The target is an Hpt (histidine phosphotransfer) domain protein from Pirellulaceae, and the sequence shown may be just one domain of it. The site is a helical surface where V40, V43, A44, M87, V95 and V98 lie among the charged D37, R41, E88, R92, R96 and R103.

Target sequence: MNPTPNSLPDLRQLNQRLALHGVRVQAFLDGLTPRLDQLVRAVAEGNMAEVGRTSHFIHRCCDVYGYDDLAVKAGEVCQAAAACESMEVVGRKVVRLVGAFGRTSEGGQVTMAT

The binder is a 120-residue nanobody, starting from: DVQLVESGGGLVQAGGSLGLSCAASGTISNIDAEGWYRQAPGKQREMVATSLLGRYAIYADSAKGRFTISRDNAKNTVYLQMNSLKPEDTAVYYCNYLKILDSGDDYDYWGQGTQVTVSS

In silico complex, binder last:
Amino acid sequence: MNPTPNSLPDLRQLNQRLALHGVRVQAFLDGLTPRLDQLVRAVAEGNMAEVGRTSHFIHRCCDVYGYDDLAVKAGEVCQAAAACESMEVVGRKVVRLVGAFGRTSEGGQVTMAT
Amino acid sequence: DVQLVESGGGLVQAGGSLGLSCAASGTISNIDAEGWYRQAPGKQREMVATSLLGRYAIYADSAKGRFTISRDNAKNTVYLQMNSLKPEDTAVYYCNYLKILDSGDDYDYWGQGTQVTVSS
């Protein structure tokens, strides 16, 4: 099969866009990892203000990038922090967010640098 | 379906040490949080120690520096090492596992509890 240059999609350009999209997706997910680690550490330290700020940042980023499940779960952390729920409750919501991150990232396993 | 079997409770003198174990039966390959809670007579149940992702530990202020949570993945067992025990540590201690399935559903599993009594 030998497509003409002007009548079919440019498969090289499409492959380049898919590769660039994959790189952008992976770069976004890689950039979330230290924020998730920061969030879990803030829970372990009892720093609710930091939990609130970091979860809000994650929520906004995930919403902008269209990662709806991550955005919902990050929002739940932020809301629990604002409601002054116990750190145990907040921490378990953070674990659910980390689980969702693992399901979203390639490979399907949660692999936090923790 | 996961069943939790706690052991290690008992009577100990103030200043002593006690190790609790919580062994899980069944399939627990996706345990994402585990913890120890306690309930003293007339009080609400409170968190003592929680381990997140098998690495980050949260301790109640009353337990920091004295208690250590740990996990043996090969044995599907979580431990609570309690040192420098005080009479106010007297309570029924419960273990908890939070398992998050690949589907995203989660389940909380609780043990039946084990009595810890610290005499003065």

All structures and changes in binding described here are computed, with none measured in a lab. Numbering runs sequentially along each chain, not by an antibody scheme. Each variant is made from, and compared with, the parent, meaning the best design so far.

## Positions 52 and 98

What happens when two binder leucines turn aromatic, in L52Y and L98F? The modelled interaction gets weaker. In the parent, L52 in CDR2 rests on target V40, G91 and V95, and L98 in CDR3 on target R92 and R96. The variant has no reliable pose, and neither ring can be blamed alone.

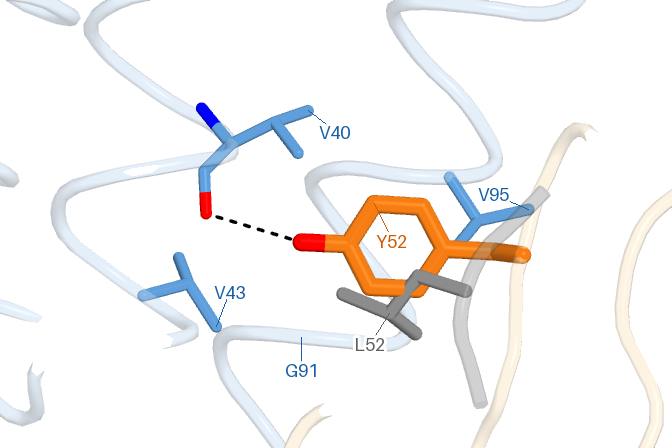
L52Y near target V40, V43, G91 and V95, with the old side chain gray, the new one orange and target residues blue. Each close-up shows one of several predicted models, with close polar atoms joined by dashes; a bond that most other predictions lack is treated as absent in the text.

## Position 96

How does N96L fare in CDR3? The calculation disfavors it. The binder's asparagine hydrogen-bonds to target R92, which a leucine side chain cannot do. That loss may be why no clear pose emerges.

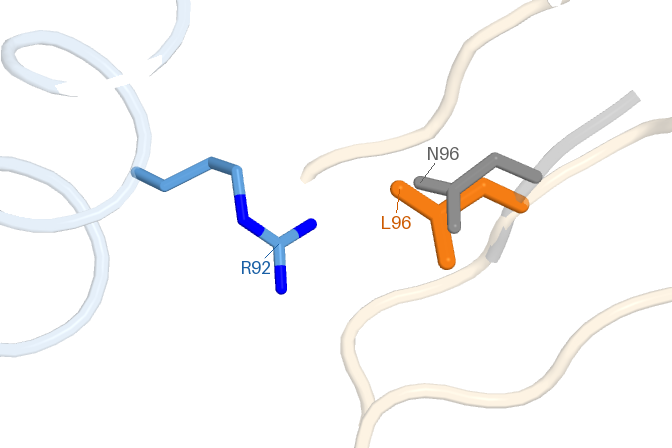
N96L beside target R92.

## Position 58

Does trimming one carbon, with I58V, matter? It is expected to hurt. Binder I58 in CDR2 leans on target V43, but with the variant's placement uncertain, that contact does not settle the cause.

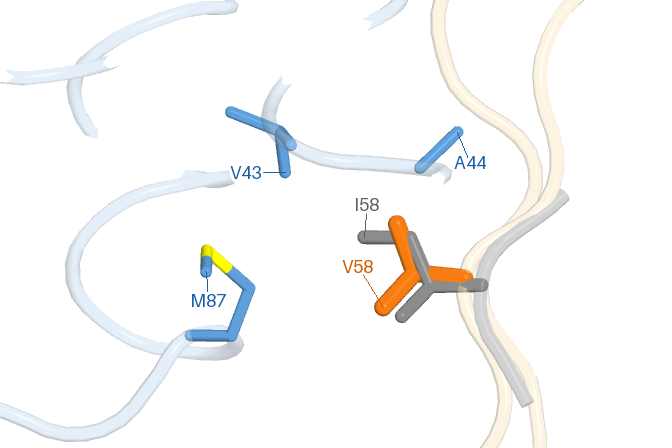
I58V with target V43, A44 and M87.

## Position 104

What about G104S in CDR3? The modelled interaction weakens and the pose becomes doubtful. The binder's glycine only grazes target R103, so contacts explain little; perhaps the loop relies on its backbone freedom.

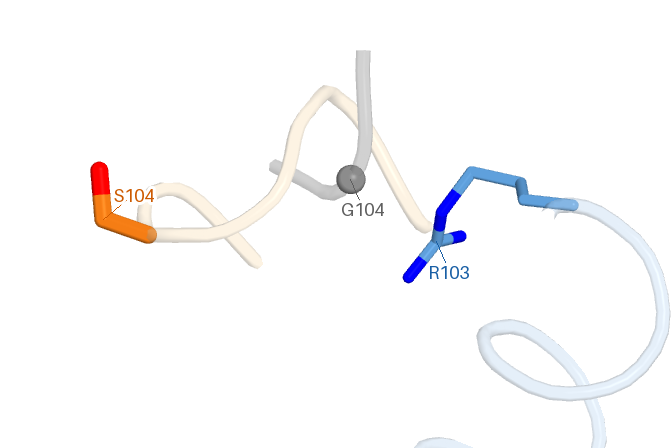
G104S near target R103, with the variant laid onto the parent's pose.

## Positions 52, 58 and 104

Do L52Y, I58V and G104S behave differently together? The combination is disfavored too. It alters both the CDR2 packing on target V40, V43, G91 and V95 and the glycine near target R103, and yields no dependable pose.

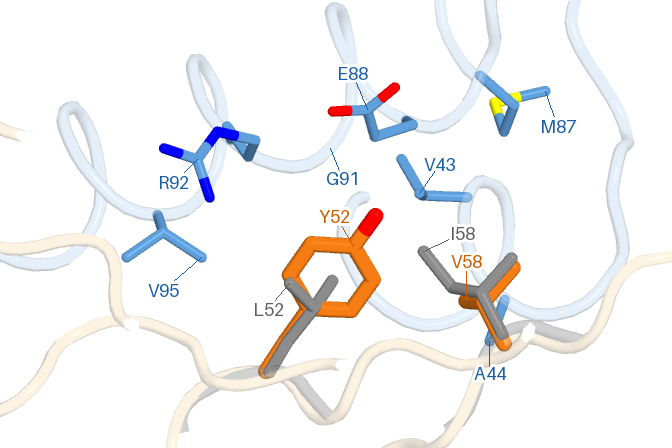
L52Y and I58V overlaid on the parent's pose, near target V43, A44, G91 and V95.

## Positions 55, 56 and 102

Where do R55Y, Y56Q and D102N lead? The predicted interaction is weaker, with no settled pose. Binder R55 has no steady contact and D102 only brushes target R103, whereas Y56 hydrogen-bonds to target D37 and covers V40 and A44. Losing that ring is a plausible cause, though untested alone.

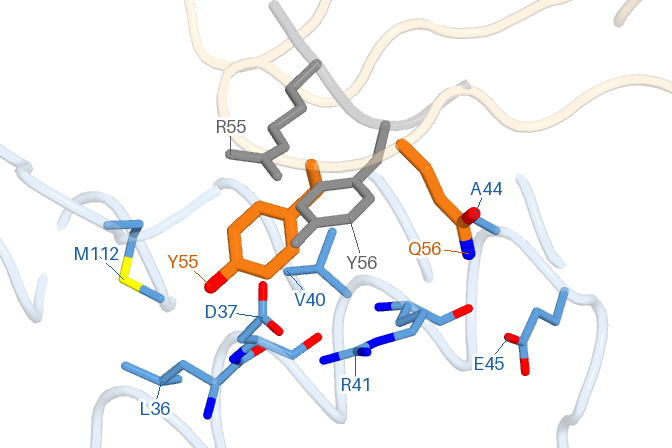
R55Y and Y56Q placed on the parent's pose, near target D37, V40, R41 and A44.

## Position 53

What does the polar substitution L53N do in CDR2? It is expected to hurt, and the binder is no longer placed reliably. Its leucine sits against target V40 and V98, which offer an amide no hydrogen-bonding side chain.

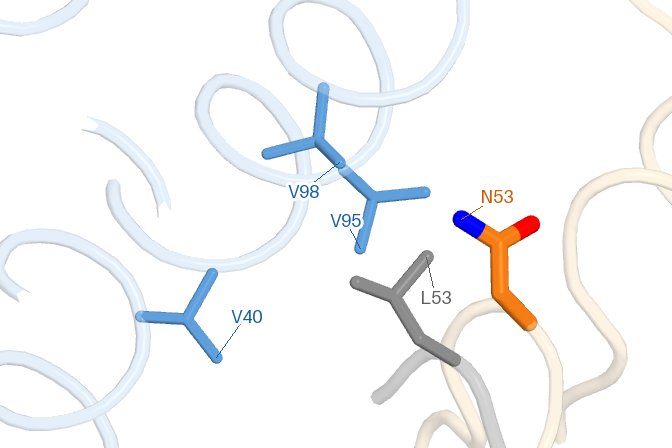
L53N facing target V40, V95 and V98.

## Positions 55 and 106

How do charge changes at R55E and D106Q play out? The calculation disfavors the pair and finds no clear pose. Binder D106 packs against target R96 and forms a salt bridge with it, which neutral glutamine cannot keep. Reversing the charge at binder position 55 may also contribute, although R55 has no steady partner here.

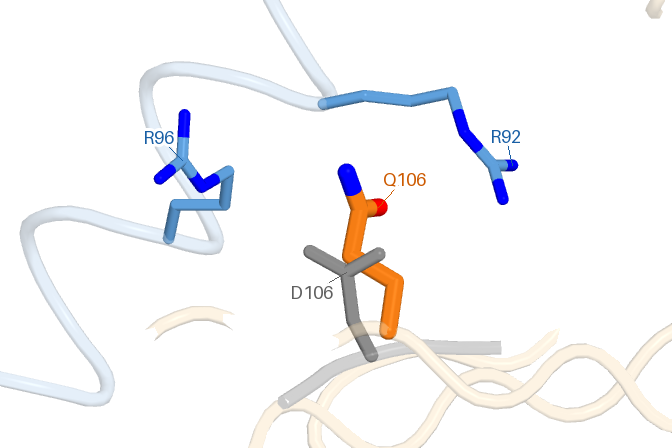
D106Q near target R92 and R96.

## Position 32

What follows from swapping an acid for its amide, with D32N in CDR1? The modelled interaction gets much stronger, and this variant becomes the parent. Binder D32 packs on target V95; N32 hardly reaches it, while neighboring I31 gains contact with target G99. These shifts are small for so large a gain. Possibly a charge beside the nonpolar valine is costly, and removing it lets the loop settle.

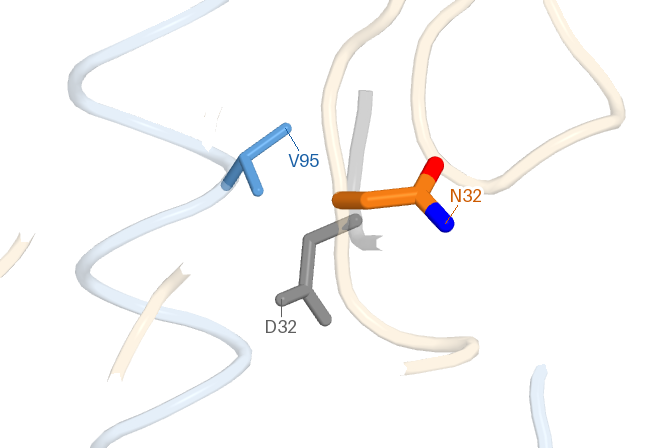
D32N beside target V95.

## Positions 58, 98 and 101

What if L98F comes with two glycines, I58G and L101G? The calculation favors this variant, and all three substitutions are carried forward. Binder F98 keeps the leucine's contacts with target R92 and R96 and adds V95, as suits a broad ring lying among arginine side chains. G58 gives up packing on target V43 and M87, only skimming A44 and M87, while position 101 still grazes target R103.

Elsewhere, binder L52 moves from target G91 and V95 to V40 and A44. In the binder's framework, M47 gains target M87 and Y37 loses its hydrogen bond to target E88. The binder appears to reseat itself, and no single substitution can take the credit.

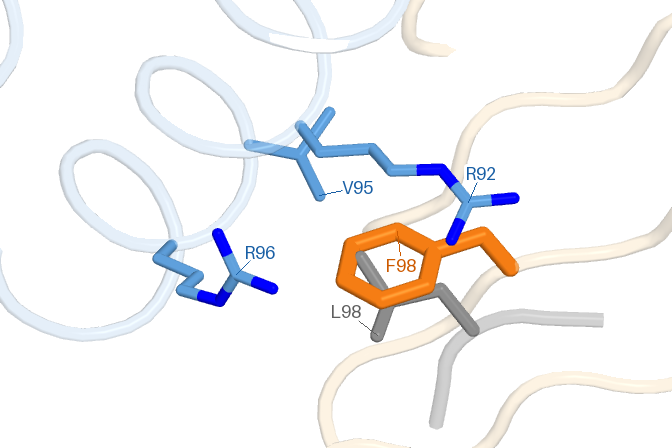
L98F against target R92, V95 and R96.

## Positions 98, 102 and 108

How does CDR3 take F98D, D102Q and D108W? The modelled interaction gets far weaker, without a credible pose. Binder D102 is marginal, but the variant removes both the ring on target R92, V95 and R96 and the salt bridge from binder D108 to R92. A new acid at binder position 98 apparently cannot compensate.

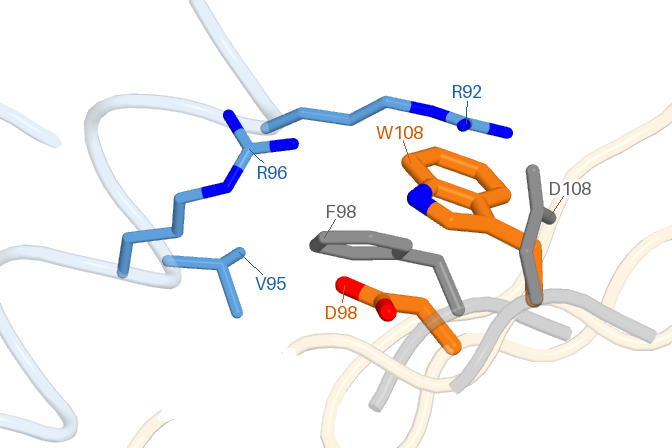
F98D and D108W superposed on the parent's pose, with target R92, V95 and R96.

## Position 59

Does Y59I in CDR2 make a difference? It is expected to hurt badly, leaving the pose unresolved. Binder Y59 makes only glancing contact with target A44 and M87, which does not explain the loss. It may instead support the nanobody's own structure.

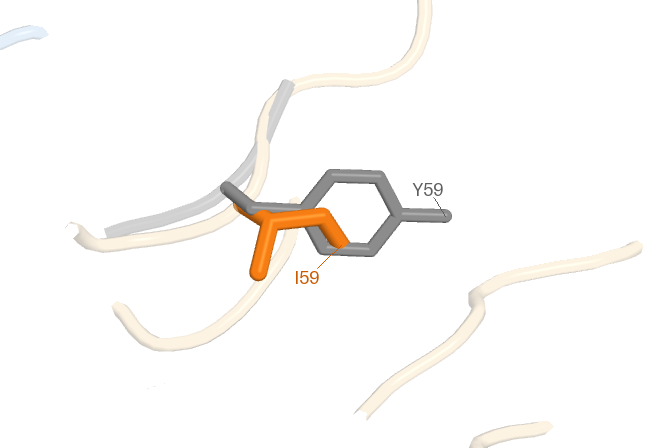
Y59I on the parent's pose, with no target residue close enough to draw.

## Positions 100 and 103

What do two CDR3 asparagines, I100N and S103N, bring? The modelled interaction is essentially unchanged, so the parent stays. Binder N100 keeps the isoleucine's packing on target V95 and R96 and adds a hydrogen bond to target R103, while binder position 103 loses its faint contact there.

The backbone of binder G101 also bonds to target R103, binder Y37 regains target E88 as a hydrogen-bond partner, and binder T50 meets target M87. Extra polar contacts may merely repay the cost of shedding water.

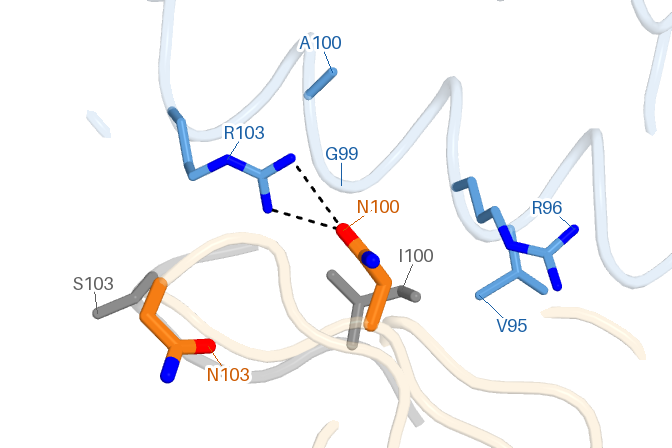
I100N and S103N near target V95, R96, G99, A100 and R103.

## Positions 55, 101 and 104

What comes of R55N, G101I and G104L? The calculation strongly disfavors them. In this parent, binder R55 forms a salt bridge with target D37, and N55 loses it. Unlike the glycines they replace, binder I101 and L104 do not even brush target R103.

Binder L52 also loses packing on target A44, and Y56 on target D37, although binder Y37 bonds to target E88 and L53 reaches target V95. A loosened CDR2 or a stiffer CDR3 could be responsible.

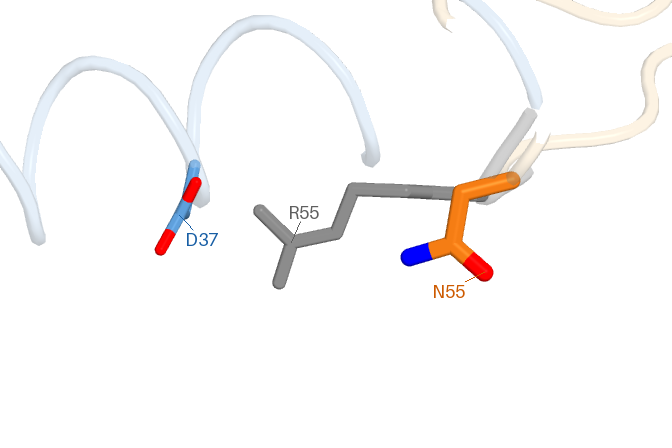
R55N beside target D37.

## Positions 34 and 103

And if S103N is paired with E34M in CDR1? The modelled interaction gets stronger, and both pass into the new parent. Binder position 34 has no steady target contact before or after, and position 103 stays at the fringe of target R103.

The gains look indirect: binder I31 now packs on target V95, and binder Y37 hydrogen-bonds to target E88. Removing another CDR1 acid may help, but E34M is never tested alone.

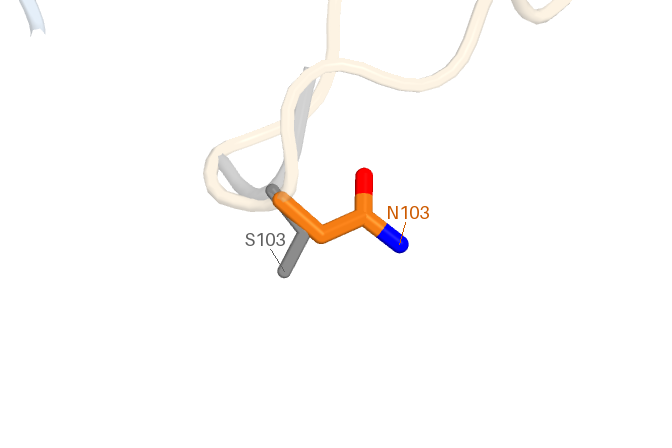
S103N, with no target residue near enough to be shown.

## Position 98

Does adding a hydroxyl, with F98Y, change anything? The calculation is indifferent, and the parent keeps F98. Tyrosine still lies on target R92 and V95, though both it and binder D106 lose packing on target R96. Either ring seems to serve.

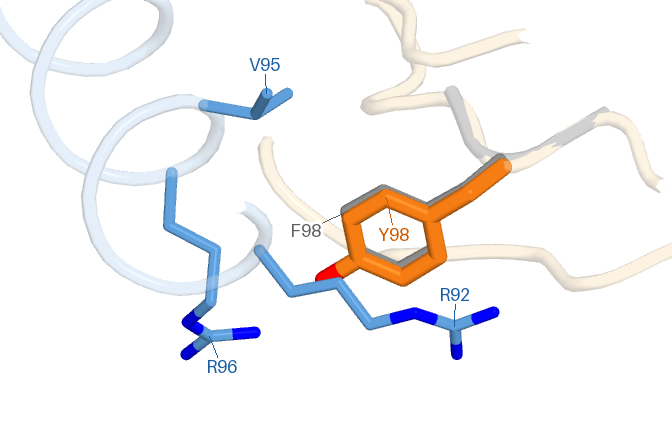
F98Y with target R92, V95 and R96.

## Positions 32, 98 and 108

What is the effect of N32Y, F98V and D108E? They are expected to hurt considerably, and no trustworthy pose remains. Tyrosine adds bulk where binder N32 just skims target V95, and valine shrinks the side chain spanning target R92, V95 and R96. Glutamate keeps the charge that pairs with R92 but lengthens its reach. Any of these could be the cause.

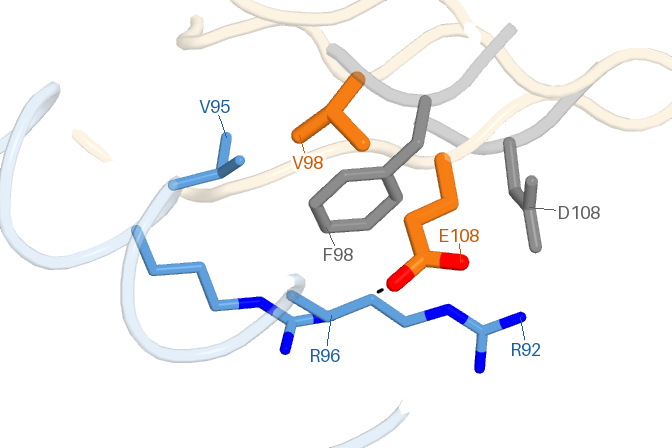
F98V and D108E near target R92, V95 and R96.

## Position 52

How does the binder respond to L52N? The modelled interaction weakens sharply and loses its defined pose. Binder L52 now nestles among target V40, V43 and A44. Asparagine is similar in size, so its polarity is the likely problem on this hydrophobic patch.

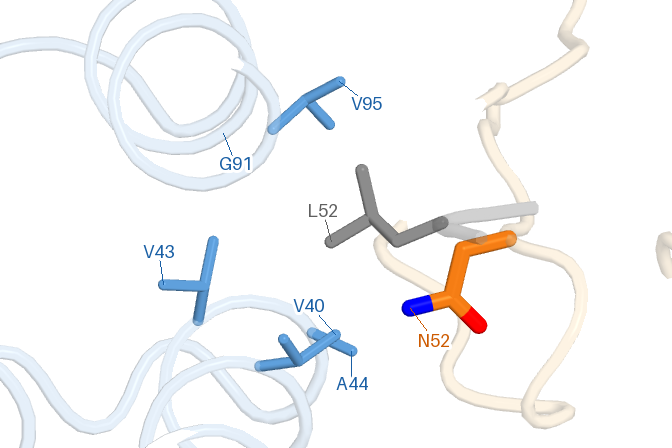
L52N laid onto the parent's pose, with target V40, V43, A44, G91 and V95.

## Positions 56, 106 and 108

What results from Y56T, D106P and D108Y? The variant is heavily disfavored and cannot be placed with confidence. Binder Y56 hydrogen-bonds to target D37 and packs on D37, V40 and R41, a span threonine is unlikely to cover. The other two substitutions remove the salt bridges to target R96 and R92, so the individual costs cannot be separated.

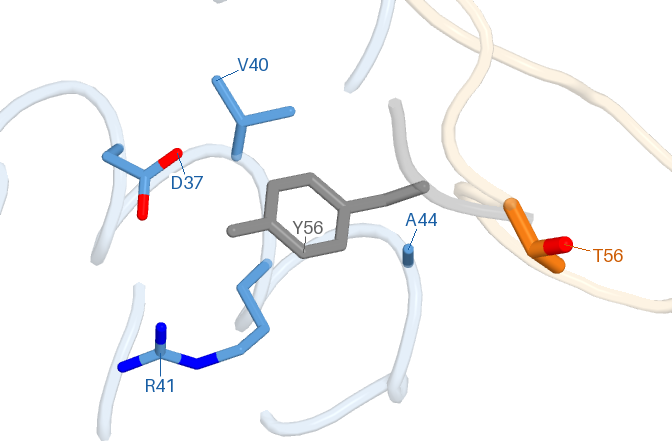
Y56T overlaid on the parent's pose, with target D37, V40, R41 and A44.

## What the target wants

The best design carries D32N, E34M, I58G, L98F, L101G and S103N. The calculation favors it by a wide margin over the start, and its predicted interface is confident.

Its sequence is: DVQLVESGGGLVQAGGSLGLSCAASGTISNINAMGWYRQAPGKQREMVATSLLGRYAGYADSAKGRFTISRDNAKNTVYLQMNSLKPEDTAVYYCNYFKIGDNGDDYDYWGQGTQVTVSS

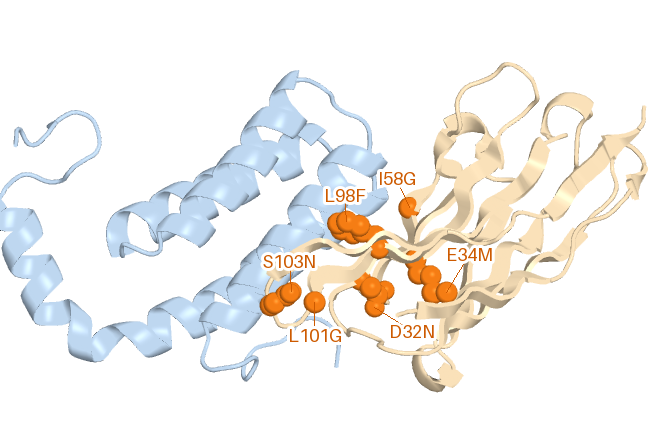
The final complex, with the target pale blue, the binder pale orange and side chains that differ from the start as orange spheres.

The predictions favor a hydrophobic center. Binder L52 and L53 cover target V40, V43, A44, V95 and V98, with binder I31 on target V95, V98 and G99 and binder M47 on target M87 and E88. Across target R92 and V95, either phenylalanine or tyrosine suits binder position 98. Beside it, binder I100 packs on target V95 and R96, where asparagine also appears tolerable.

Around that center, they favor matched polar partners. Binder R55 and Y56 engage target D37, and binder Y37 bonds to target E88. Binder N96 and D108 hold target R92, while binder D106 pairs with target R96. Support for the salt bridges comes only from variants with several substitutions.

The clearest single predicted gain comes from neutral asparagine in place of the acid at binder position 32. The predictions argue against asparagine at binder positions 52 and 53, leucine at 96, and replacing Y59 or G104, even though those two scarcely meet the target.